The starting design is an antibody Fv modelled against a bacterial transposon-transfer assisting protein.

Target sequence: MMVKFEENEYFLMAMFQKESRQATMEEIHNVIPYIGRDEEMLSLINSTLEKLWFLTDEAFLNMDLEPYKEEPVEDE

Starting design: VH: QITLKESGPTLVKPTQTLTLTCTFSGFSLSSDDPIISWIRQPPGKALEWLASILDDENNAYNPSLKSRLTVTKDTSKNQVVLTMTNMDPVDTATYYCARNYFIAAGYWGQGTLVTVSS VL: DIQMTQSPSSLSTSVGDRVTITCRASQDISRNLAWYQQKPGKAPKLLIYDASYRLSGVASRFSGSGSGTDFTFTISSLQPEDVATYFCQQYIQPPFTFGQGTKLEIK

Folding the sequences together gives this model.
Amino acid sequence: MMVKFEENEYFLMAMFQKESRQATMEEIHNVIPYIGRDEEMLSLINSTLEKLWFLTDEAFLNMDLEPYKEEPVEDE
Amino acid sequence: QITLKESGPTLVKPTQTLTLTCTFSGFSLSSDDPIISWIRQPPGKALEWLASILDDENNAYNPSLKSRLTVTKDTSKNQVVLTMTNMDPVDTATYYCARNYFIAAGYWGQGTLVTVSS
Amino acid sequence: DIQMTQSPSSLSTSVGDRVTITCRASQDISRNLAWYQQKPGKAPKLLIYDASYRLSGVASRFSGSGSGTDFTFTISSLQPEDVATYFCQQYIQPPFTFGQGTKLEIK
Repeated sequence: MMVKFEENEYFLMAMFQKESRQATMEEIHNVIPYIGRDEEMLSLINSTLEKLWFLTDEAFLNMDLEPYKEEPVEDE
Repeated sequence: QITLKESGPTLVKPTQTLTLTCTFSGFSLSSDDPIISWIRQPPGKALEWLASILDDENNAYNPSLKSRLTVTKDTSKNQVVLTMTNMDPVDTATYYCARNYFIAAGYWGQGTLVTVSS
Repeated sequence: DIQMTQSPSSLSTSVGDRVTITCRASQDISRNLAWYQQKPGKAPKLLIYDASYRLSGVASRFSGSGSGTDFTFTISSLQPEDVATYFCQQYIQPPFTFGQGTKLEIK
């Protein structure tokens, strides 16, 4: 049925969203060389890519990522 | 350390149902959400993907074998189970379970040879 | 189904030589390709995913390149421990098919 994503996975997908599931996966994958040894970020990217891999193209296109394109509110 | 191990019968008669269990250590099916794949290799031949499972609602099967395959996760036992019906001598192969890593099969069990013979 | 064709099917060469193995997909798979090493009696070992990304702990002499339908796996300087069969696999869509393998031996 529907693949369940965690909140930070939604933020990652929203950040790199393209017109298709495959294009989005490629954008997310392309950040791996820049992550270095950040194990939490690598784990997040891995989990997000593997869930996107199982998701249908139709389910991806129906996903509303707009709520996740805003930065969290925080003081500087 | 991530490890996977296949267990089940090594000899099966034609028409019988094969049940193989993949048992894990070094990660949890309930907290890590790994994709687990089943892959087989007939002696001296290419690897053949059988099935992959994220959870009971999200799984994929090789279309040529789909009517014969069922894969399930048992999170309480940290196991994935493969069932393959109507076994035939051509199904003789080493059967592997694997955990995906960036979608590829990153961690493999040692494999178990299943012989299908009268 | 996407067919994965490897070339050559076998190769015998000398320690220190550069080894090149190719894999061709019957249709565009973008970079959704992995390379595996399998030694006799052992499970396959993932070396490279997404066509060119080497796993941690894999020796730097192993590399991969390509996109679309044509992919190359290279060992820059063959070592005795590299004797194995090497497989490519596509994972863009089911069934996730493997190449038939390339058996690498030392003369």

HC and LC mark the antibody's heavy and light chains, numbered sequentially along each chain rather than by an antibody scheme. All structures and binding effects described here come from computational prediction, not from laboratory measurement.

CDR-H3 lies against a helical face of the target. HC F102 nestles among target I32, L42, I45, N46 and L49, while HC I103 meets target L49, E50 and W53. Both hydrogen bond to target E50 through their backbones. Nearby, HC I35 and HC L54 cover target F54, and LC F96 rests on target W53. The light chain also makes hydrogen bonds to target E26 and H29.

Q: Is the design predicted to be a worse binder after HC N58L than at the start?

A: Yes, it is predicted to bind worse. This CDR-H2 asparagine rests against target V3. The mutant cannot be placed reliably on the target, so its contacts offer no explanation.

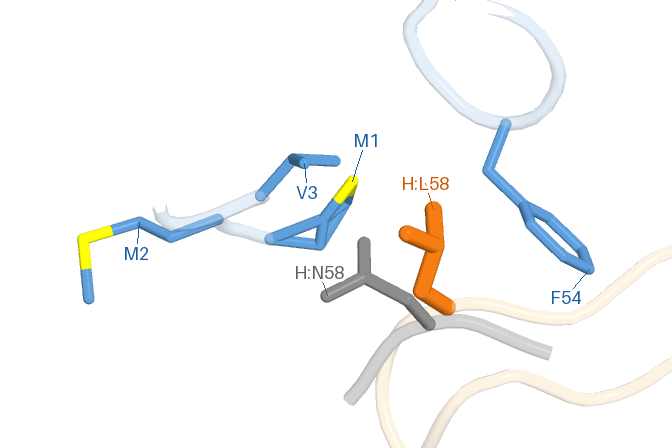
HC N58L beside target M1, M2, V3 and F54, with the old side chain gray, the new one orange and target residues blue. Each close-up shows one of several predicted models, with close polar atoms joined by dashes; a bond that most other predictions lack is treated as absent in the text.

Q: Is HC F102L expected to make the binder stick better to the target?

A: No, it makes predicted binding worse. Leucine keeps target I32 and N46 but loses L42, I45 and L49, and the backbone bonds from HC 102 and HC 103 to target E50 disappear. The larger ring probably fills this hydrophobic patch and steadies the loop.

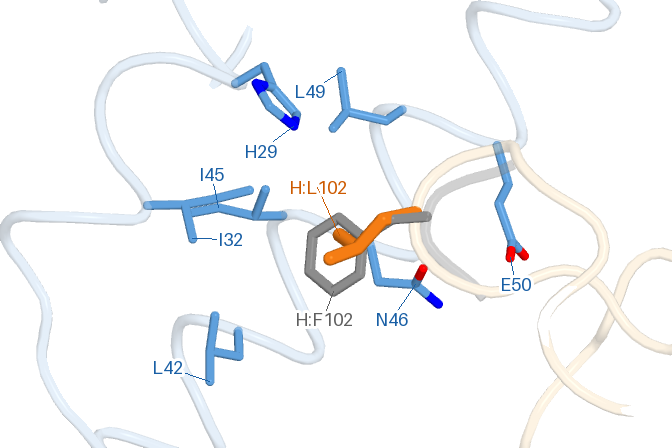
HC F102L among target I32, L42, I45, N46, L49 and E50.

Q: Is LC P94T likely to be harmful to binding?

A: No, it is predicted to be beneficial. The CDR-L3 proline has no stable contact with the target, whereas threonine leans on target W53. HC N58 shifts from target V3 to F54, HC I35 leaves target W53, and HC F102 leaves target L42. Removing proline may let the loop settle against the tryptophan. This mutant becomes the running best.

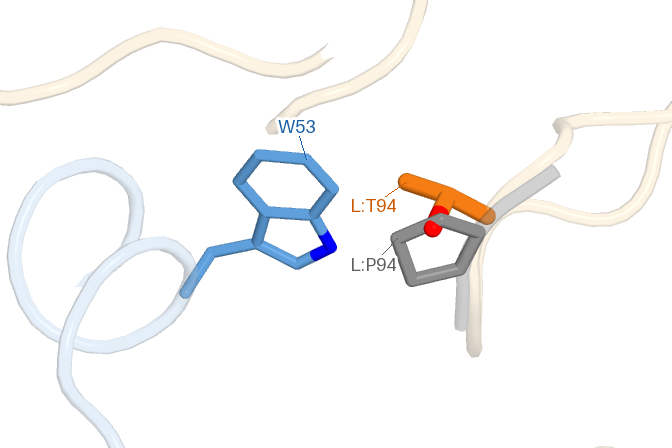
LC P94T next to target W53.

Q: Is the binder worse after HC Y101V and HC I103L than the running best is?

A: Yes, its computed binding is worse. HC 101 only grazes target N46 and E50 with either side chain. Leucine at HC 103 still meets target E50 and W53 but lacks the backbone bond to E50. That loss may matter, though neither mutation is isolated.

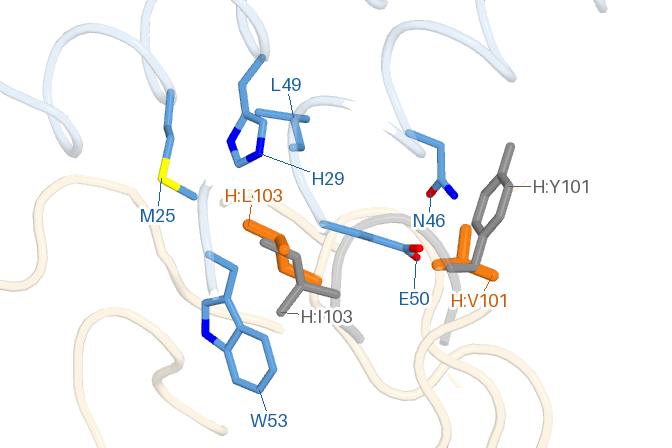
HC Y101V and HC I103L near target N46, L49, E50 and W53.

Q: Does HC I53V make the binder stick better?

A: No, predicted binding becomes far worse. Both side chains merely brush target F54 from CDR-H2, yet HC F102 and HC I103 lose their backbone bonds to target E50. The isoleucine may support the binding loops from within the antibody.

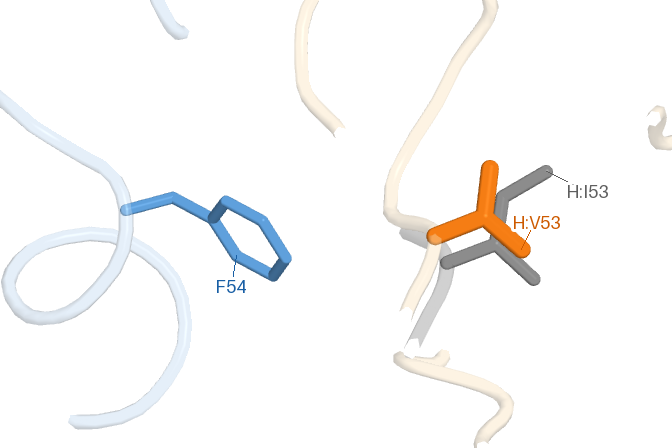
HC I53V beside target F54.

Q: Is LC Y53K likely to harm binding?

A: Yes, it is predicted to be harmful. The CDR-L2 tyrosine lies against target I32 and P33 and hydrogen bonds to the backbone of target H29. Lysine instead reaches target I32, L42 and the backbone of G36. A flat ring seems to suit this surface better than a flexible, charged chain.

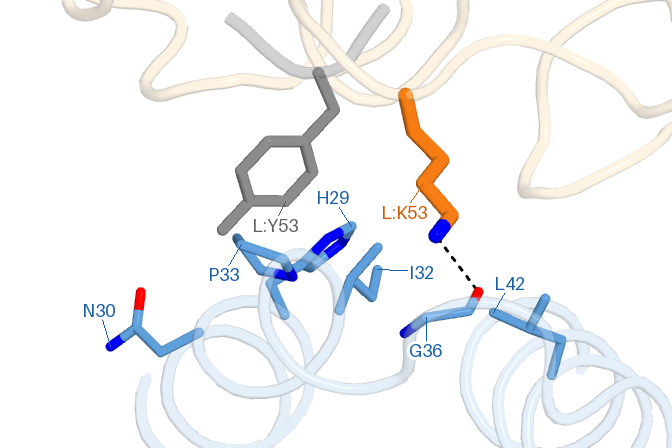
LC Y53K with target H29, I32, P33, G36 and L42.

Q: Does LC N32Y leave a worse binder than the running best?

A: No, it is predicted to bind better. The CDR-L1 asparagine hardly reaches target Q22. Tyrosine lies across target E26 and H29 and hydrogen bonds to E26, while neighbouring LC R31 gains contact with target H29. The larger side chain appears to close a gap. LC N32Y joins LC P94T in the running best.

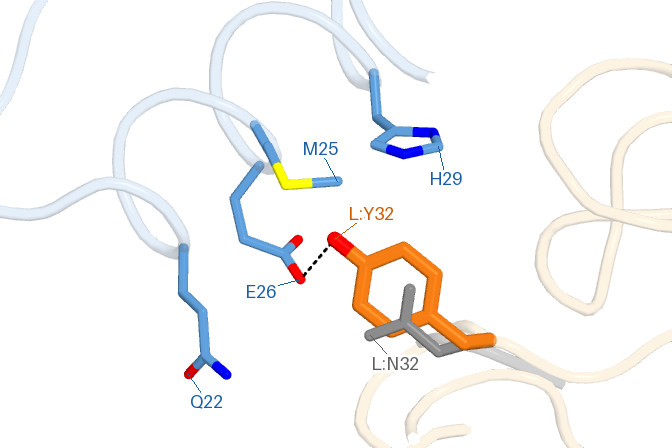
LC N32Y near target Q22, E26 and H29.

Q: Do HC F102L and HC I103L together improve the hold on the target?

A: No, they make modelled binding worse. HC 102 loses target I45 and L49, and both positions lose their backbone bonds to target E50. HC L103 picks up target L49, and HC I35 gains a backbone bond to target E50, but these apparently do not compensate. The result is consistent with HC F102L alone.

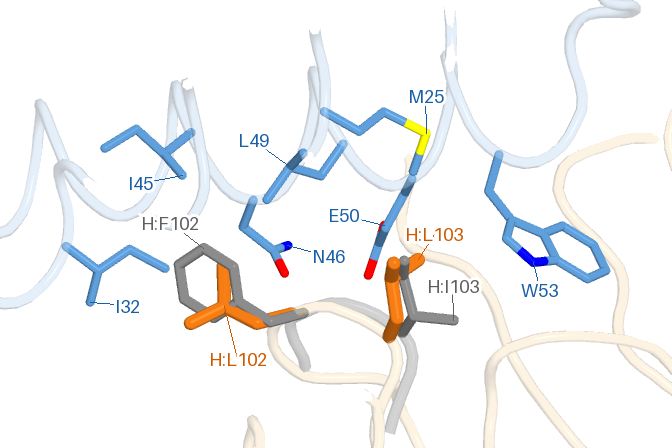
HC F102L and HC I103L among target I32, I45, N46, L49, E50 and W53.

Q: Is HC N58L likely to be harmful in the current running best?

A: Yes, the prediction is again unfavorable. Here the asparagine hydrogen bonds to the backbone of target M2 and touches target F54. Leucine touches target M1, V3 and F54 but cannot make that bond, and HC I103 loses its packing against target E50. Extra hydrophobic contact seems a poor trade for the polar amide.

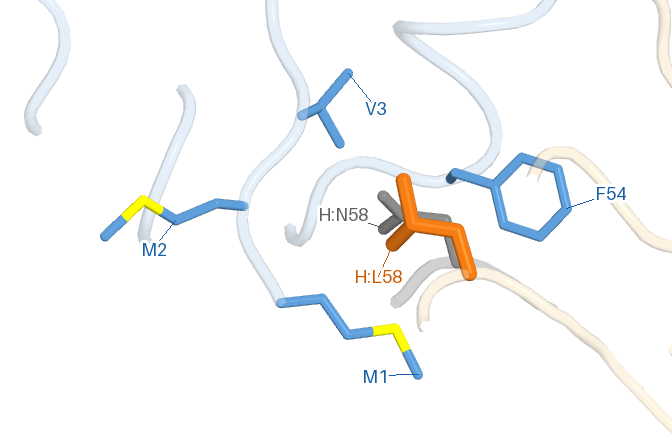
HC N58L with target M1, M2, V3 and F54.

Q: Is the binder worse after LC Y32F than the running best is?

A: Yes, it is computed to bind worse. The ring still covers target E26 and H29, but without the hydroxyl it cannot hydrogen bond to E26. LC R31 also loses its salt bridge to that glutamate. The hydroxyl appears useful, although these lost bonds may not be the whole reason.

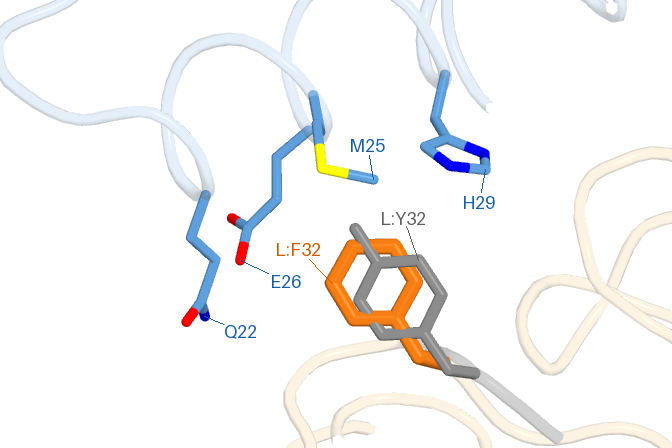
LC Y32F beside target E26 and H29.

Q: Do HC F102L and LC R31K make the binder stick better?

A: No, they make predicted binding far worse. Leucine again gives up target I45 and L49, and HC 102 and HC 103 lose their backbone bonds to target E50. Lysine keeps the arginine's hydrogen bond to target N30 but not its contacts with E26 and H29. LC Y32 also loses its bond to target E26, and LC D50 its packing against target H29. Disturbing both regions may explain the large drop, but the lysine's own effect is not isolated.

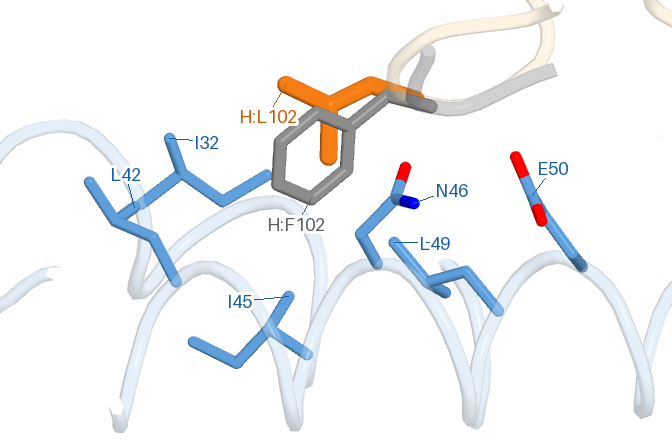
HC F102L with target I32, I45, N46, L49 and E50.

Q: Are HC I35V and HC N59K together likely to be harmful?

A: No, they are predicted to be beneficial. In CDR-H1, valine meets target E50 and F54 just as isoleucine does. In CDR-H2, HC 59 only skims target F54 before and after. HC I103 loses its packing against target E50. These contacts do not explain the gain, and neither mutation can be credited alone. Both are carried into the running best.

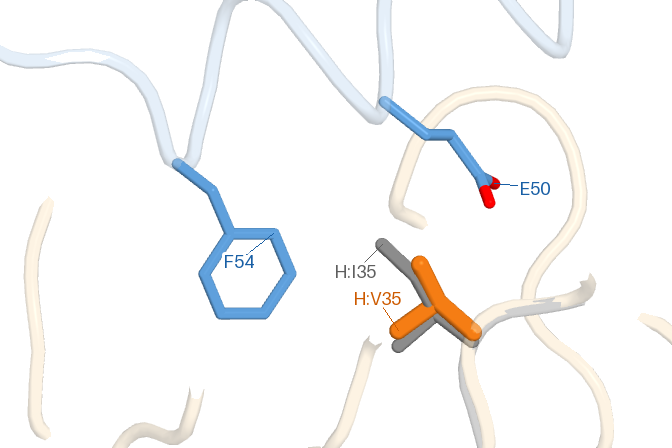
HC I35V beside target E50 and F54.

Q: Is the LC I92Y mutant a worse binder than the running best?

A: No, it is predicted to bind about the same. This CDR-L3 position trades a faint contact with target W53 for a faint one with target Q22, suggesting that it contributes little either way. The mutation is not kept.

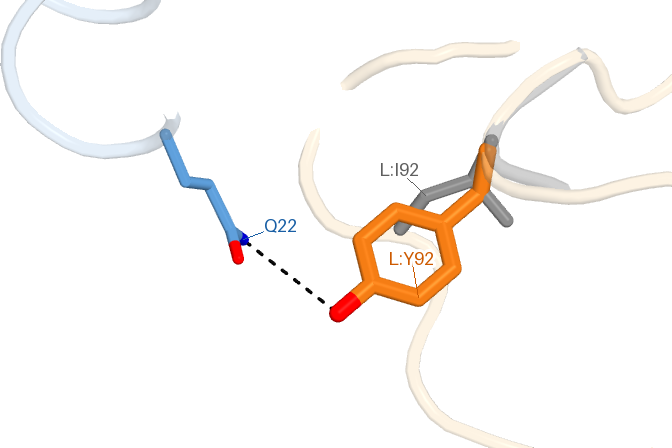
LC I92Y near target Q22.

Q: Does LC R31Q help the binder stick to the target?

A: No, computed binding stays roughly where it is. Arginine forms a salt bridge with target E26, rests on H29 and hydrogen bonds to N30, whereas glutamine only grazes them. LC Y32 also loses its bond to target E26. The contacts do not explain this tolerance, which cautions against blaming the LC Y32F result solely on lost bonds to that glutamate. The running best keeps arginine.

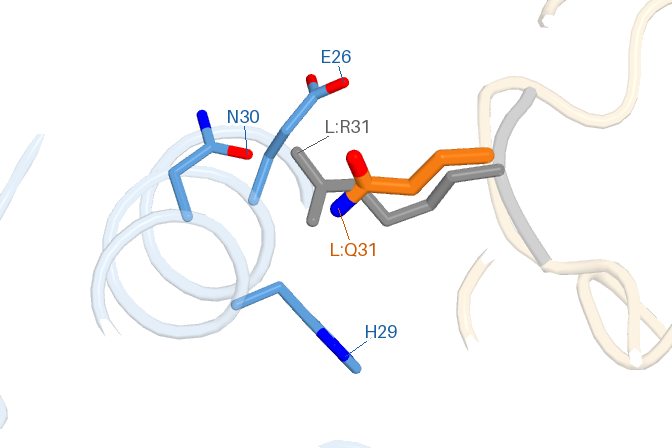
LC R31Q with target E26, H29 and N30.

Q: Are HC L54Y and HC I103Q likely to harm binding?

A: Yes, they are predicted to be very harmful. In the running best, HC L54 in CDR-H2 rests on target F54, while HC I103 meets target W53 and makes a backbone bond to target E50. The mutant has no dependable placement. Added bulk at one position or polarity at the other could spoil the fit, but their effects cannot be separated.

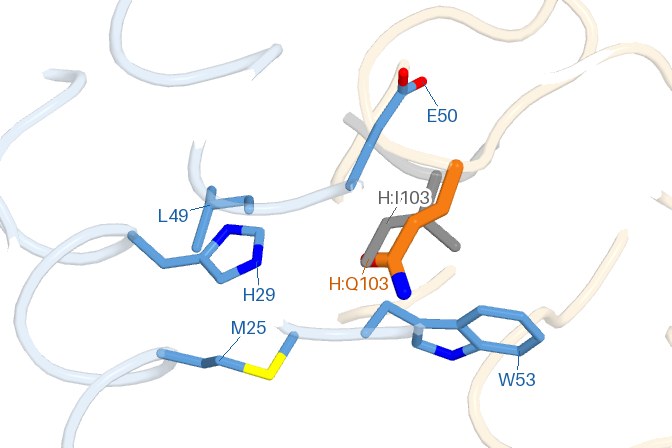
HC I103Q near target L49, E50 and W53.

Q: Is the binder worse after LC F96L than the running best is?

A: No, its modelled binding is about the same. Leucine preserves the CDR-L3 contact with target W53. HC I103 regains packing against target E50, and LC Y91 makes a backbone bond to target W53. A hydrophobic side chain seems sufficient here even without a ring. The running best is unchanged.

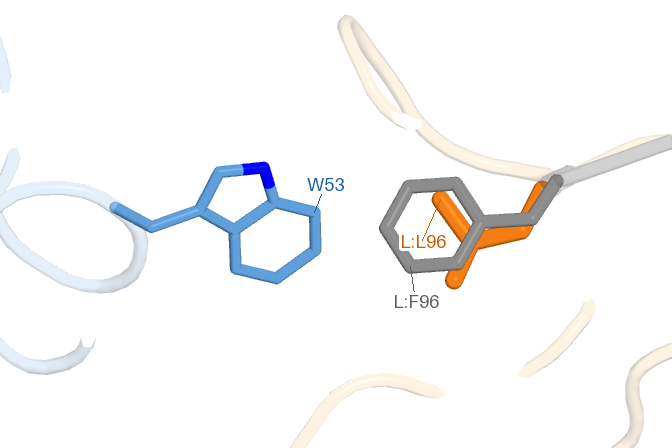
LC F96L beside target W53.

Q: Do HC I36V and HC N58L make the binder stick better?

A: No, they make predicted binding worse. HC 36, in CDR-H1, has no lasting target contact in either form. Leucine at HC 58 again exchanges the bond to target M2 for contact with M1 and V3, and HC F102 loses its backbone bond to target E50. This agrees with HC N58L alone and leaves the effect of HC I36V unknown.

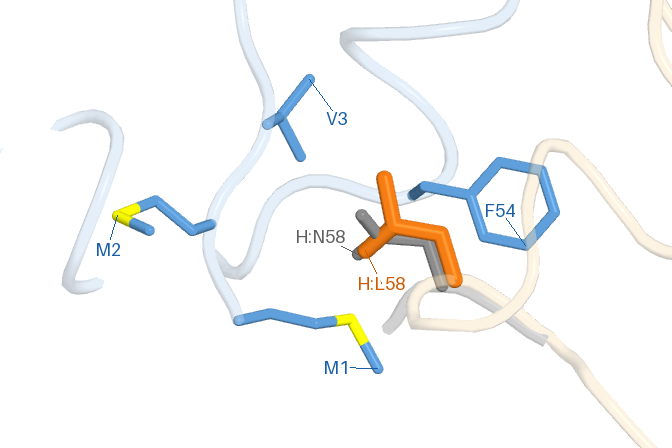
HC N58L near target M1, M2, V3 and F54.

The overall best design carries HC I35V, HC N59K, LC N32Y and LC P94T. It is predicted to bind far better than the start, with a confidently modelled interface.

Final design: VH: QITLKESGPTLVKPTQTLTLTCTFSGFSLSSDDPVISWIRQPPGKALEWLASILDDENKAYNPSLKSRLTVTKDTSKNQVVLTMTNMDPVDTATYYCARNYFIAAGYWGQGTLVTVSS VL: DIQMTQSPSSLSTSVGDRVTITCRASQDISRYLAWYQQKPGKAPKLLIYDASYRLSGVASRFSGSGSGTDFTFTISSLQPEDVATYFCQQYIQTPFTFGQGTKLEIK

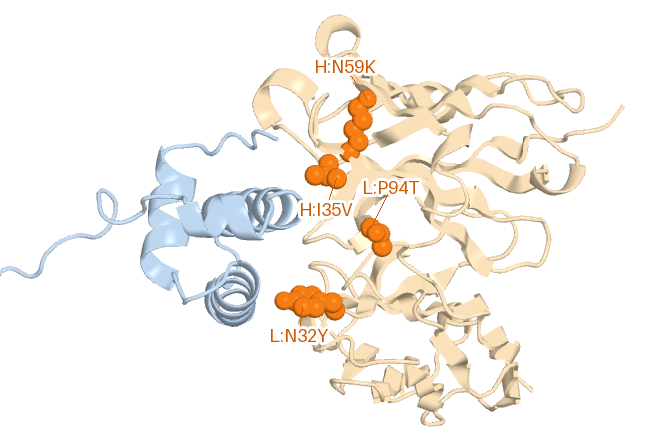
The whole final complex, with the target pale blue, the binder pale orange and side chains that differ from the start as orange spheres.

The predictions favor a binder anchored by CDR-H3, with phenylalanine at HC 102 in the patch formed by target I32, L42, I45 and L49, isoleucine at HC 103, and the loop backbone hydrogen bonded to target E50. Around target W53, they favor threonine over proline at LC 94 and accept phenylalanine or leucine at LC 96. Near target F54, they favor polar asparagine at HC 58 and the pairing of HC V35 with HC K59, with HC L54 retained. Along target E26 to P33, they favor tyrosines at LC 32 and LC 53, while LC 31 tolerates glutamine.

The changes to avoid are leucine at HC 102 or HC 58, lysine at LC 53, phenylalanine in place of LC Y32, and HC L54Y combined with HC I103Q. Shortening HC I53 is also strongly disfavored, although it scarcely meets the target. Like every mutant modelled as losing a CDR-H3 backbone bond to target E50, that one is predicted to bind worse.